# Shaping a nanobody against a bacterial plasmid stabilization protein

The target was a bacterial plasmid stabilization protein with this sequence: MYKIILHKHVIKFYKKAVRDRQDRIEKAIADISENPYHGIHIKKLQGELSTMYRYRIGGVRILYEIHEEIKTVRIKVIESRGQVYK

The starting binder was a nanobody (VHH) with this sequence: QVQLQESGGGLEQAGDSLRLSCAASGLTFDDYSMGWFRQAPGKEREFVAYIHYIFGKPYYTNSVKGRFTISRDNAKNTVYLQMNSLKPEDTAVYYCARSPAYVLGISPSDFDYWGQGTQVTVSS

Co-folded model of the target and the binder:
């Protein structure tokens, strides 16, 4: 089980989210803590972000870094996929 | 100032149940997570249960899964540990502890405030 460090904006995003989105974020963090390298929602990023991983579920995208030497994941970014516009 | 006060410890027989309480007082309880740790004589303090304030999902050490339940009453600033099917190896001083909401960890160093502890003794 990995220790998780949440960026302040991640906490703010979670607090503003509706219950269904909160449930998805909770699942994502649990999955990442259990295995941050592999899962059906997890991909390692390419290019300039090649040190980062992405977890995607139900319109939510989470970007994180793994610090294996201290068994810690830093969750850096959380965002809505394809923001809704009118 | 944050203060944590445990209560509900005692002497029980194997197979019995016991409920621990931890009342928190202070100005800022909203952004903190709560956990229970225990320390048997001659042993290091070990993680028992953790409940994240924002997410509300509990985590347990494997030896208590299915027997212990952590819960939280935010209106009373109180966290509980329901201990069912007690075993002699559950004998320890139980500590309530608090960690910042941005840290999800189970090491004692991840917790910044501690109660004084309550003794739980389970005889065979």
């Amino acid at each position: 089980m990995y220790k998780i460090i949440l960026h302040k904006h991640v906490i703010k995003f979670y607090k503003k989210a509706v219950r269904d989105r909160q449930d998805r974020i909770e699942k994502a963090i649990a999955d990442i803590s259990e295995n941050p390298y592999h899962g059906i929602h997890i991909k390692k990023l390419q290019g300039e972000l090649s040190t980062m991983y992405r977890y995607r579920i139900g319109g939510v995208r989470i970007l994180y870094e793994i610090h294996e030497e201290i068994k810690t994941v830093r969750i850096k970014v959380i965002e809505s996929r394809g923001q809704v516009y009118k | 100032q944050v203060q944590l006060q445990e209560s509900g410890g005692g002497l029980e027989q194997a197979g019995d149940s016991l409920r621990l309480s931890c009342a928190a007082s202070g100005l800022t309880f909203d952004d903190y997570s709560m956990g229970w740790f225990r320390q048997a004589p001659g042993k290091e303090r070990e993680f028992v249960a953790y409940i994240h304030y924002i997410f509300g999902k509990p985590y347990y050490t494997n030896s208590v899964k299915g027997r212990f339940t952590i819960s939280r009453d935010n209106a009373k600033n109180t966290v509980y540990l329901q201990m069912n099917s007690l075993k002699p190896e559950d004998t320890a001083v139980y500590y309530c502890a608090r960690s910042p909401a941005y840290v999800l960890g189970i090491s004692p160093s991840d917790f910044d405030y501690w109660g004084q502890g309550t003794q739980v003794t389970v005889s065979s």

Residues are numbered sequentially along each chain, not by an antibody scheme. Every structure was modelled, and every statement about binding is a prediction drawn from the modelled interface rather than a measurement.

The site combined a strand, from target Lys3 to Leu6, with a neighbouring helical surface. The binder's CDR3 loop lay along the strand, where Tyr102 and Leu104 made backbone-to-backbone hydrogen bonds with target Leu6 and Ile4, respectively. Binder Val103 rested on target Ile5, and binder Asp110 formed a salt bridge with target Lys3.

From CDR2, Ile54 touched target Ile11, Tyr14 and Lys15, Phe55 sat among target Leu6, Tyr14, Glu26 and Ile29, and Tyr59 met target Met1. In CDR1, Asp31 paired with target Lys15. Each trial mutated the best design so far, called the incumbent, and was compared with it.

## 1. Positions 55 and 104

The mutations were tyrosine in place of Phe55 and threonine in place of Leu104. The predicted outcome was a loss of affinity.

Binder Phe55 had occupied largely hydrophobic surroundings, and Leu104 had covered target Ile4 and Leu6. The variant could not be placed reliably, so its contacts were unknown. Both mutations introduced a hydroxyl, which is costly to bury without a partner, and either could have been responsible.

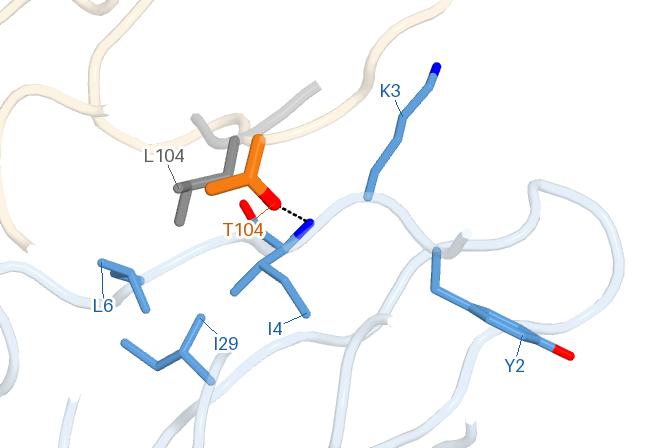
Threonine in place of binder Leu104, with the old side chain in gray, the new one in orange, and target residues including Ile4, Leu6 and Ile29 in blue. Throughout, dashed lines are the polar contacts of just the one model drawn; the text follows the consensus of the predictions, so the two can differ.

## 2. Positions 102 and 106

Here glutamate in place of Tyr102 and phenylalanine in place of Ile106, both in CDR3, raised predicted binding. Both were carried forward.

Binder Glu102 gave up tyrosine's packing against target Leu6 but kept the backbone hydrogen bond. Binder Phe106 reached target Met1 and Tyr2, whereas isoleucine had made no lasting contact. Elsewhere, framework Phe47 replaced binder Tyr59 against target Met1, and binder Gly56 and Lys57 gained backbone hydrogen bonds to target Glu26. Binder Asp31 lost its salt bridge, and Ile54 its backbone bond to target Tyr14. The new aromatic packing was a plausible source of the gain, though neither mutation was tested alone.

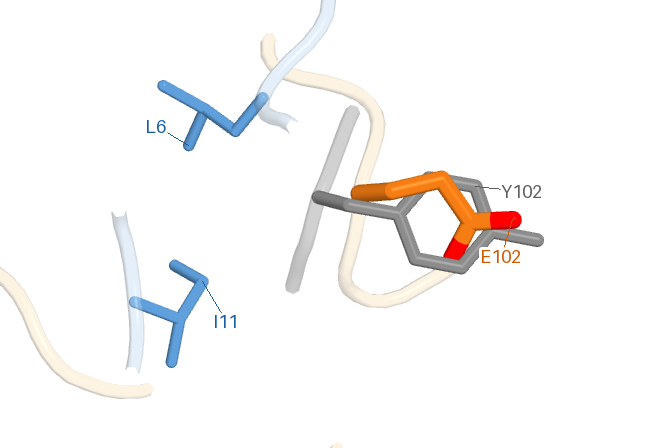
Glutamate in place of binder Tyr102, with target Leu6 and Ile11.

## 3. Position 110

Our model estimated that serine in place of Asp110 greatly diminished binding.

This CDR3 aspartate had both lain against target Lys3 and paired with its positive charge. Serine is shorter and neutral, and the variant had no dependable pose. The result suggested that the salt bridge was an important anchor.

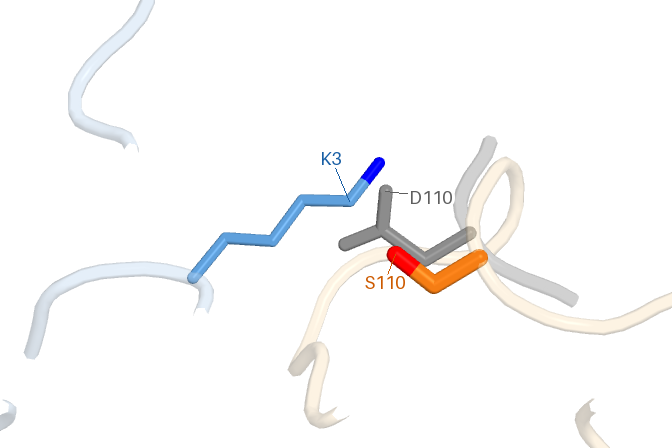
Serine in place of binder Asp110, with target Lys3.

## 4. Position 104

Relative to the incumbent, asparagine in place of Leu104 sharply reduced predicted binding.

The leucine had held target Ile4 through both backbone and side chain, while the variant yielded no trustworthy complex. Asparagine is close to leucine in size but polar, so the position appeared to need hydrophobic character as well as a backbone hydrogen bond.

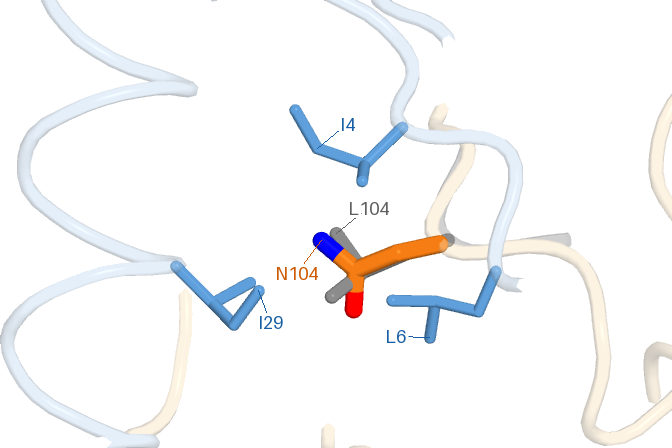
Asparagine in place of binder Leu104, with target Ile4, Leu6 and Ile29.

## 5. Position 54

The mutation was leucine in place of Ile54, in CDR2. The predicted outcome was a gain of affinity, and the variant became the incumbent.

Leucine kept the packing against target Tyr14 and Lys15 and restored the backbone hydrogen bond to Tyr14. Binder Tyr59 also gained a hydrogen bond to the backbone of target Ala30. Moving the side chain's branch one carbon farther from the backbone may have let the loop settle better against the helix.

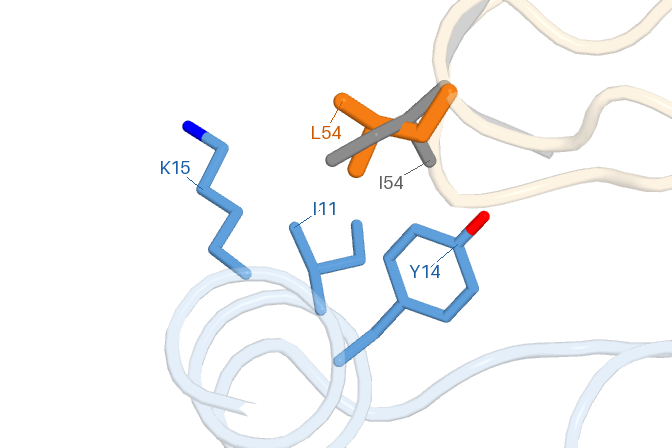
Leucine in place of binder Ile54, with target Ile11, Tyr14 and Lys15.

## 6. Positions 101 and 106

Here glutamate in place of Ala101 and threonine in place of Phe106 lowered predicted binding by a wide margin.

In CDR3, Ala101 had only grazed target Leu6 and Ile11, while Phe106 had covered target Met1 and Tyr2. The variant's binding mode was uncertain. A charge beside hydrophobic residues, the loss of the ring, or both could have explained the result.

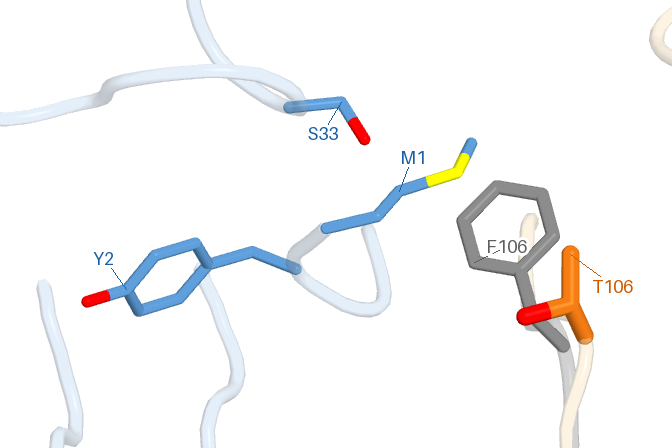
Threonine in place of binder Phe106, with target Met1, Tyr2 and Ser33.

## 7. Positions 54 and 55

Our model estimated that glycine in place of Leu54, together with isoleucine in place of Phe55, severely diminished binding.

Between them, the original residues had touched target Leu6, Tyr14, Lys15, Glu26 and Ile29. No reliable pose emerged without them. Removing one side chain and shrinking its neighbour probably stripped much of the packing surface from CDR2, and glycine may also have loosened the loop.

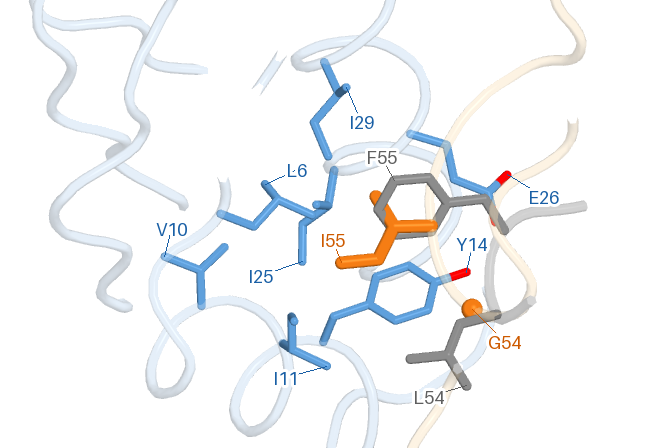
Glycine in place of binder Leu54 and isoleucine in place of Phe55, with target residues including Leu6, Ile11, Tyr14, Glu26 and Ile29.

## 8. Positions 103 and 110

Compared with the incumbent, tyrosine in place of Val103 and glutamate in place of Asp110 greatly reduced predicted binding.

Binder Val103 had rested on target Lys3 and Ile5, and Asp110 had formed its salt bridge with the same lysine. The variant could not be positioned with confidence. Its negative charge was preserved, so the trouble may have been tyrosine's bulk, glutamate's extra length, or the two crowding that lysine.

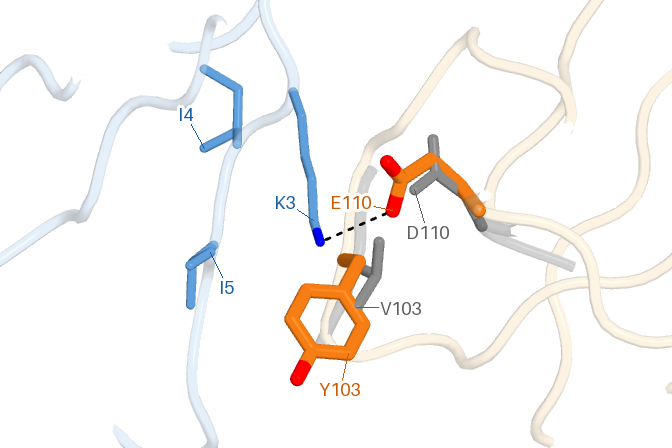
Tyrosine in place of binder Val103 and glutamate in place of Asp110, with target Lys3, Ile4 and Ile5.

## 9. Position 104

This trial put isoleucine in place of Leu104. The predicted outcome was a gain of affinity, and the mutation was kept.

The incumbent's leucine had packed only against target Ile4. Isoleucine retained that contact and the backbone hydrogen bond, and also reached target Leu6, although binder Tyr59 lost its hydrogen bond to target Ala30. Isoleucine is hydrophobic and its beta branch favors extended backbones, a combination that probably suited pairing with a strand.

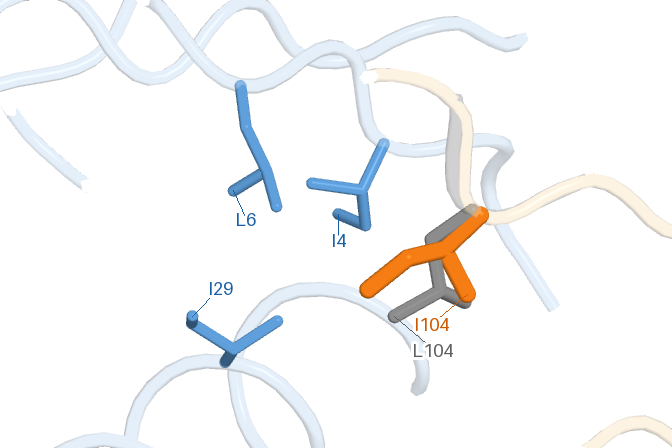
Isoleucine in place of binder Leu104, with target Ile4, Leu6 and Ile29.

## 10. Position 109

Here glutamate in place of Ser109 kept predicted binding about steady, and the incumbent stayed.

Neither side chain made a persistent contact with the target. Although this CDR3 position adjoined binder Asp110, the added charge apparently had no partner.

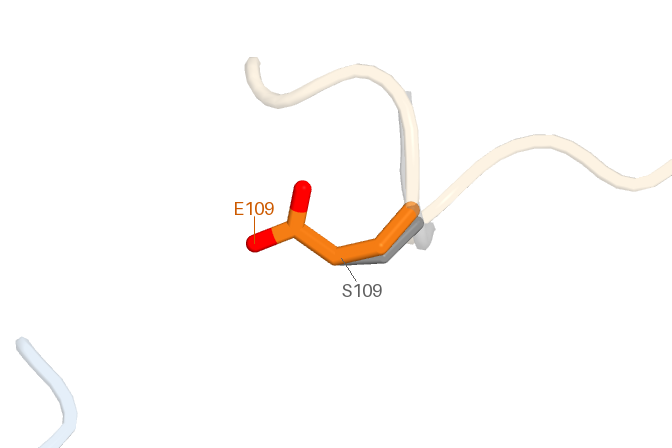
Glutamate in place of binder Ser109, with no target residue near enough to be drawn.

## 11. Position 102

Our model estimated that aspartate in place of Glu102 left binding essentially unchanged, so it was not adopted.

The backbone hydrogen bond with target Leu6 persisted, and binder Leu54 picked up a contact with target Ile11 without evident benefit. Because position 102 bound through its main chain, the length of its acidic side chain seemed to matter little.

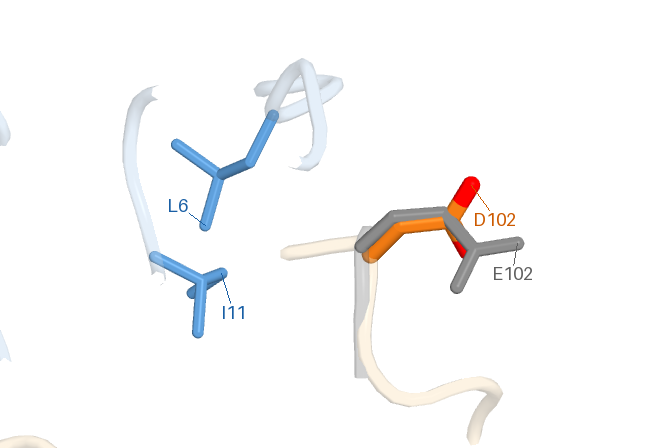
Aspartate in place of binder Glu102, with target Leu6 and Ile11.

## 12. Position 59

Relative to the incumbent, isoleucine in place of Tyr59 strongly reduced predicted binding.

The CDR2 tyrosine had lain against target Ala30, whereas isoleucine touched target Met1 instead. The long aromatic side chain may have been needed to reach the helix, but this exchange of contacts did not fully explain so large a loss.

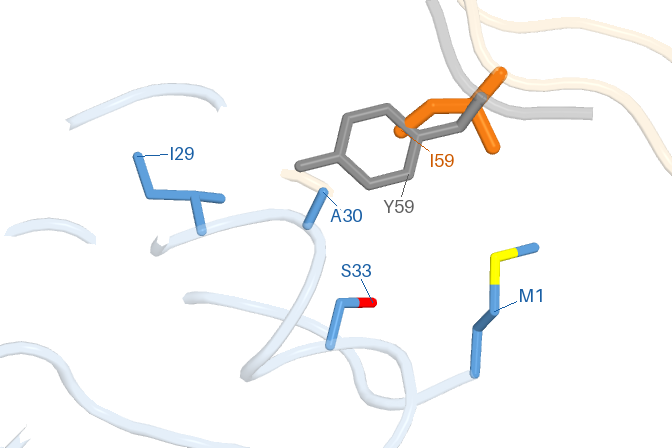
Isoleucine in place of binder Tyr59, with target Met1, Ile29, Ala30 and Ser33.

## 13. Positions 55 and 59

The mutations were leucine in place of Phe55 and asparagine in place of Tyr59. The predicted outcome was a large loss of affinity.

Binder Leu55 still touched target Tyr14, Glu26 and Ile29 but no longer Leu6, and position 59 again switched from target Ala30 to Met1. Binder Lys57 lost its backbone bond to target Glu26, while binder Val103 and Phe106 parted from target Lys3 and Tyr2, respectively. Since replacing Tyr59 alone had already been costly, the loss could not be assigned to the leucine.

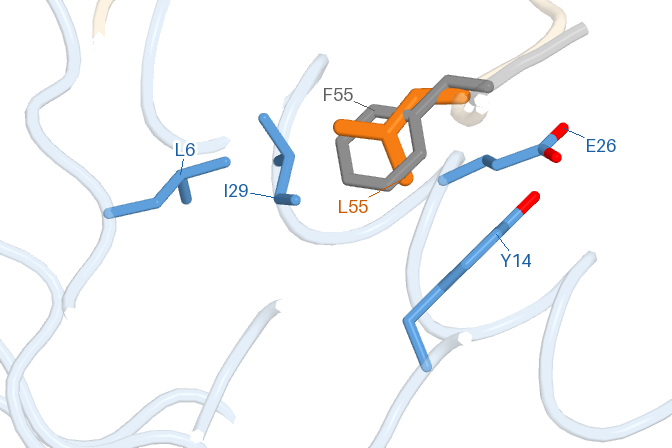
Leucine in place of binder Phe55, with target Leu6, Tyr14, Glu26 and Ile29.

## 14. Position 55

Here threonine in place of Phe55 lowered predicted binding steeply.

The ring had spanned target Leu6, Tyr14, Glu26 and Ile29, and no convincing pose was found without it. This single mutation isolated the position: a small, partly polar side chain probably could not fill the space between those residues.

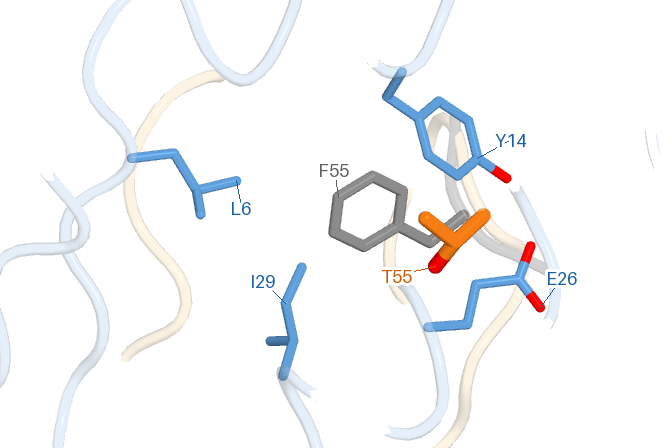
Threonine in place of binder Phe55, with target Leu6, Tyr14, Glu26 and Ile29.

## 15. Positions 56 and 101

Our model estimated that glutamate in place of Gly56, together with isoleucine in place of Ala101, boosted binding. Both entered the incumbent.

In CDR2, Glu56 kept the backbone hydrogen bond to target Glu26 and added a salt bridge with target Arg19. In CDR3, Ile101 packed against target Ile11, which alanine had merely brushed. Binder Phe55 lost contact with target Leu6, as did binder Val103 with target Lys3. Each new side chain matched its partner, acid to base and hydrophobe to hydrophobe, so either or both could have supplied the gain.

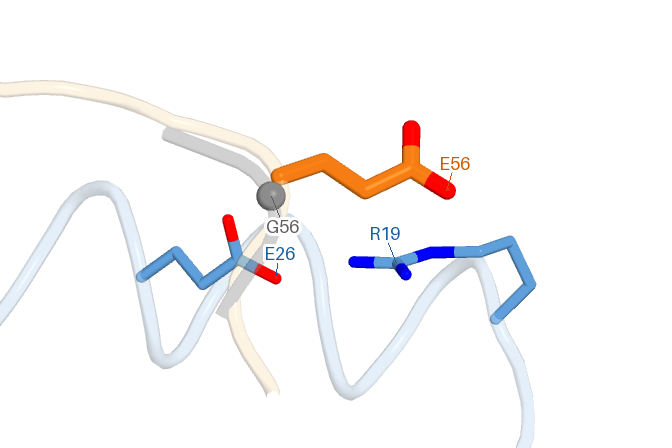
Glutamate in place of binder Gly56, with target Arg19 and Glu26.

## 16. Position 104

Compared with the new incumbent, glutamine in place of Ile104 greatly reduced predicted binding.

Glutamine preserved the backbone hydrogen bond with target Ile4 but lost the packing against Ile4 and Leu6. Binder Phe106 also lost target Tyr2, although binder Phe55 and Val103 regained target Leu6 and Lys3. Backbone pairing alone thus seemed insufficient at position 104.

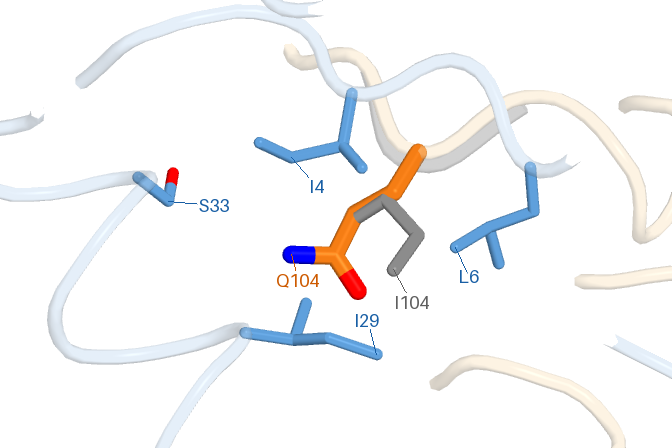
Glutamine in place of binder Ile104, with target Ile4, Leu6, Ile29 and Ser33.

## 17. Positions 107 and 109

This trial put arginine in place of Ser107 and glutamate in place of Ser109. The predicted outcome was no appreciable change in affinity, and neither was kept.

Neither CDR3 serine had held a stable contact. Binder Arg107 only skimmed target Lys71, and Glu109 again found no partner, consistent with both lying outside the working interface.

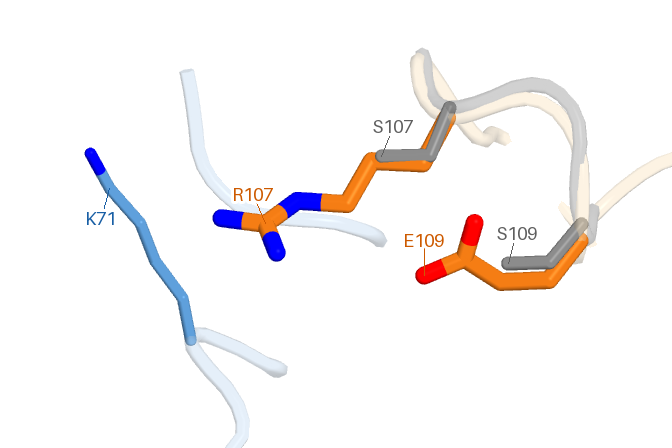
Arginine in place of binder Ser107 and glutamate in place of Ser109, with target Lys71.

## 18. Position 104

Here glutamate in place of Ile104 sharply lowered predicted binding.

Isoleucine had bonded to the backbone of target Ile4 and packed against Ile4 and Leu6, whereas the variant gave no reliable complex. Burying a carboxylate there would mean shedding its water against nonpolar side chains, a likely penalty that agreed with the other polar substitutions at this position.

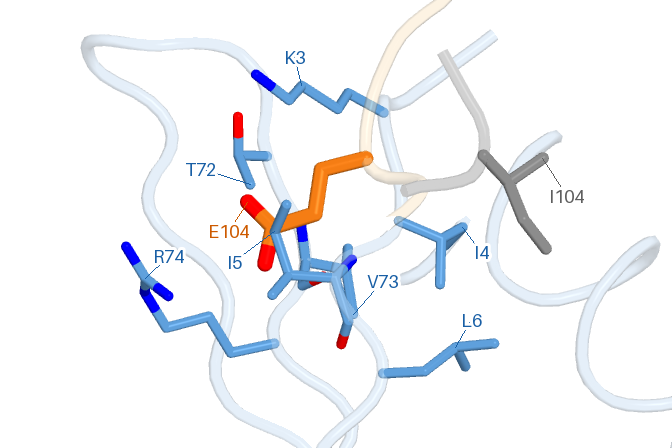
Glutamate in place of binder Ile104, laid onto the incumbent's pose, with target residues including Ile4, Leu6, Val73 and Arg74.

## The resulting design and what the target wants

The best design overall came from trial 15: QVQLQESGGGLEQAGDSLRLSCAASGLTFDDYSMGWFRQAPGKEREFVAYIHYLFEKPYYTNSVKGRFTISRDNAKNTVYLQMNSLKPEDTAVYYCARSPIEVIGFSPSDFDYWGQGTQVTVSS

It carried leucine in place of Ile54, glutamate in place of Gly56, isoleucine in place of Ala101, glutamate in place of Tyr102, isoleucine in place of Leu104 and phenylalanine in place of Ile106. Its interface was modelled with confidence, and it was predicted to bind far better than the starting nanobody.

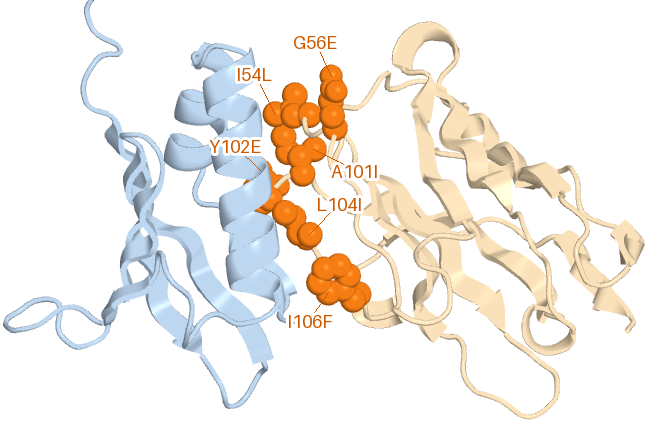
The whole final complex, with the target in pale blue, the binder in pale orange, and side chains that differ from the start as orange spheres.

Along the target strand, the predictions favored backbone pairing from binder positions 102 and 104, supported by hydrophobic packing. Position 102 accepted either acidic residue, but 104 needed an aliphatic side chain, with isoleucine the best tried against target Ile4 and Leu6. Binder Asp110 was favored opposite target Lys3. The preferred design also set binder Ile101 on target Ile11, Val103 on target Ile5, and Phe106 over target Met1, Tyr2 and Lys3, though these positions were changed only in paired mutations.

On the helices, the predictions favored leucine at binder position 54 against target Tyr14 and Lys15, phenylalanine at 55 among target Tyr14, Glu26 and Ile29, and tyrosine at 59 against target Ala30. Glutamate at 56, facing target Arg19, belonged to a favorable pair of mutations.

The changes to avoid, by these predictions, were polar or charged residues at 104, smaller replacements for the rings at 55 and 59, and removal of the acid at 110. Charges added at 107 and 109, where no complementary partner was engaged, offered no expected benefit.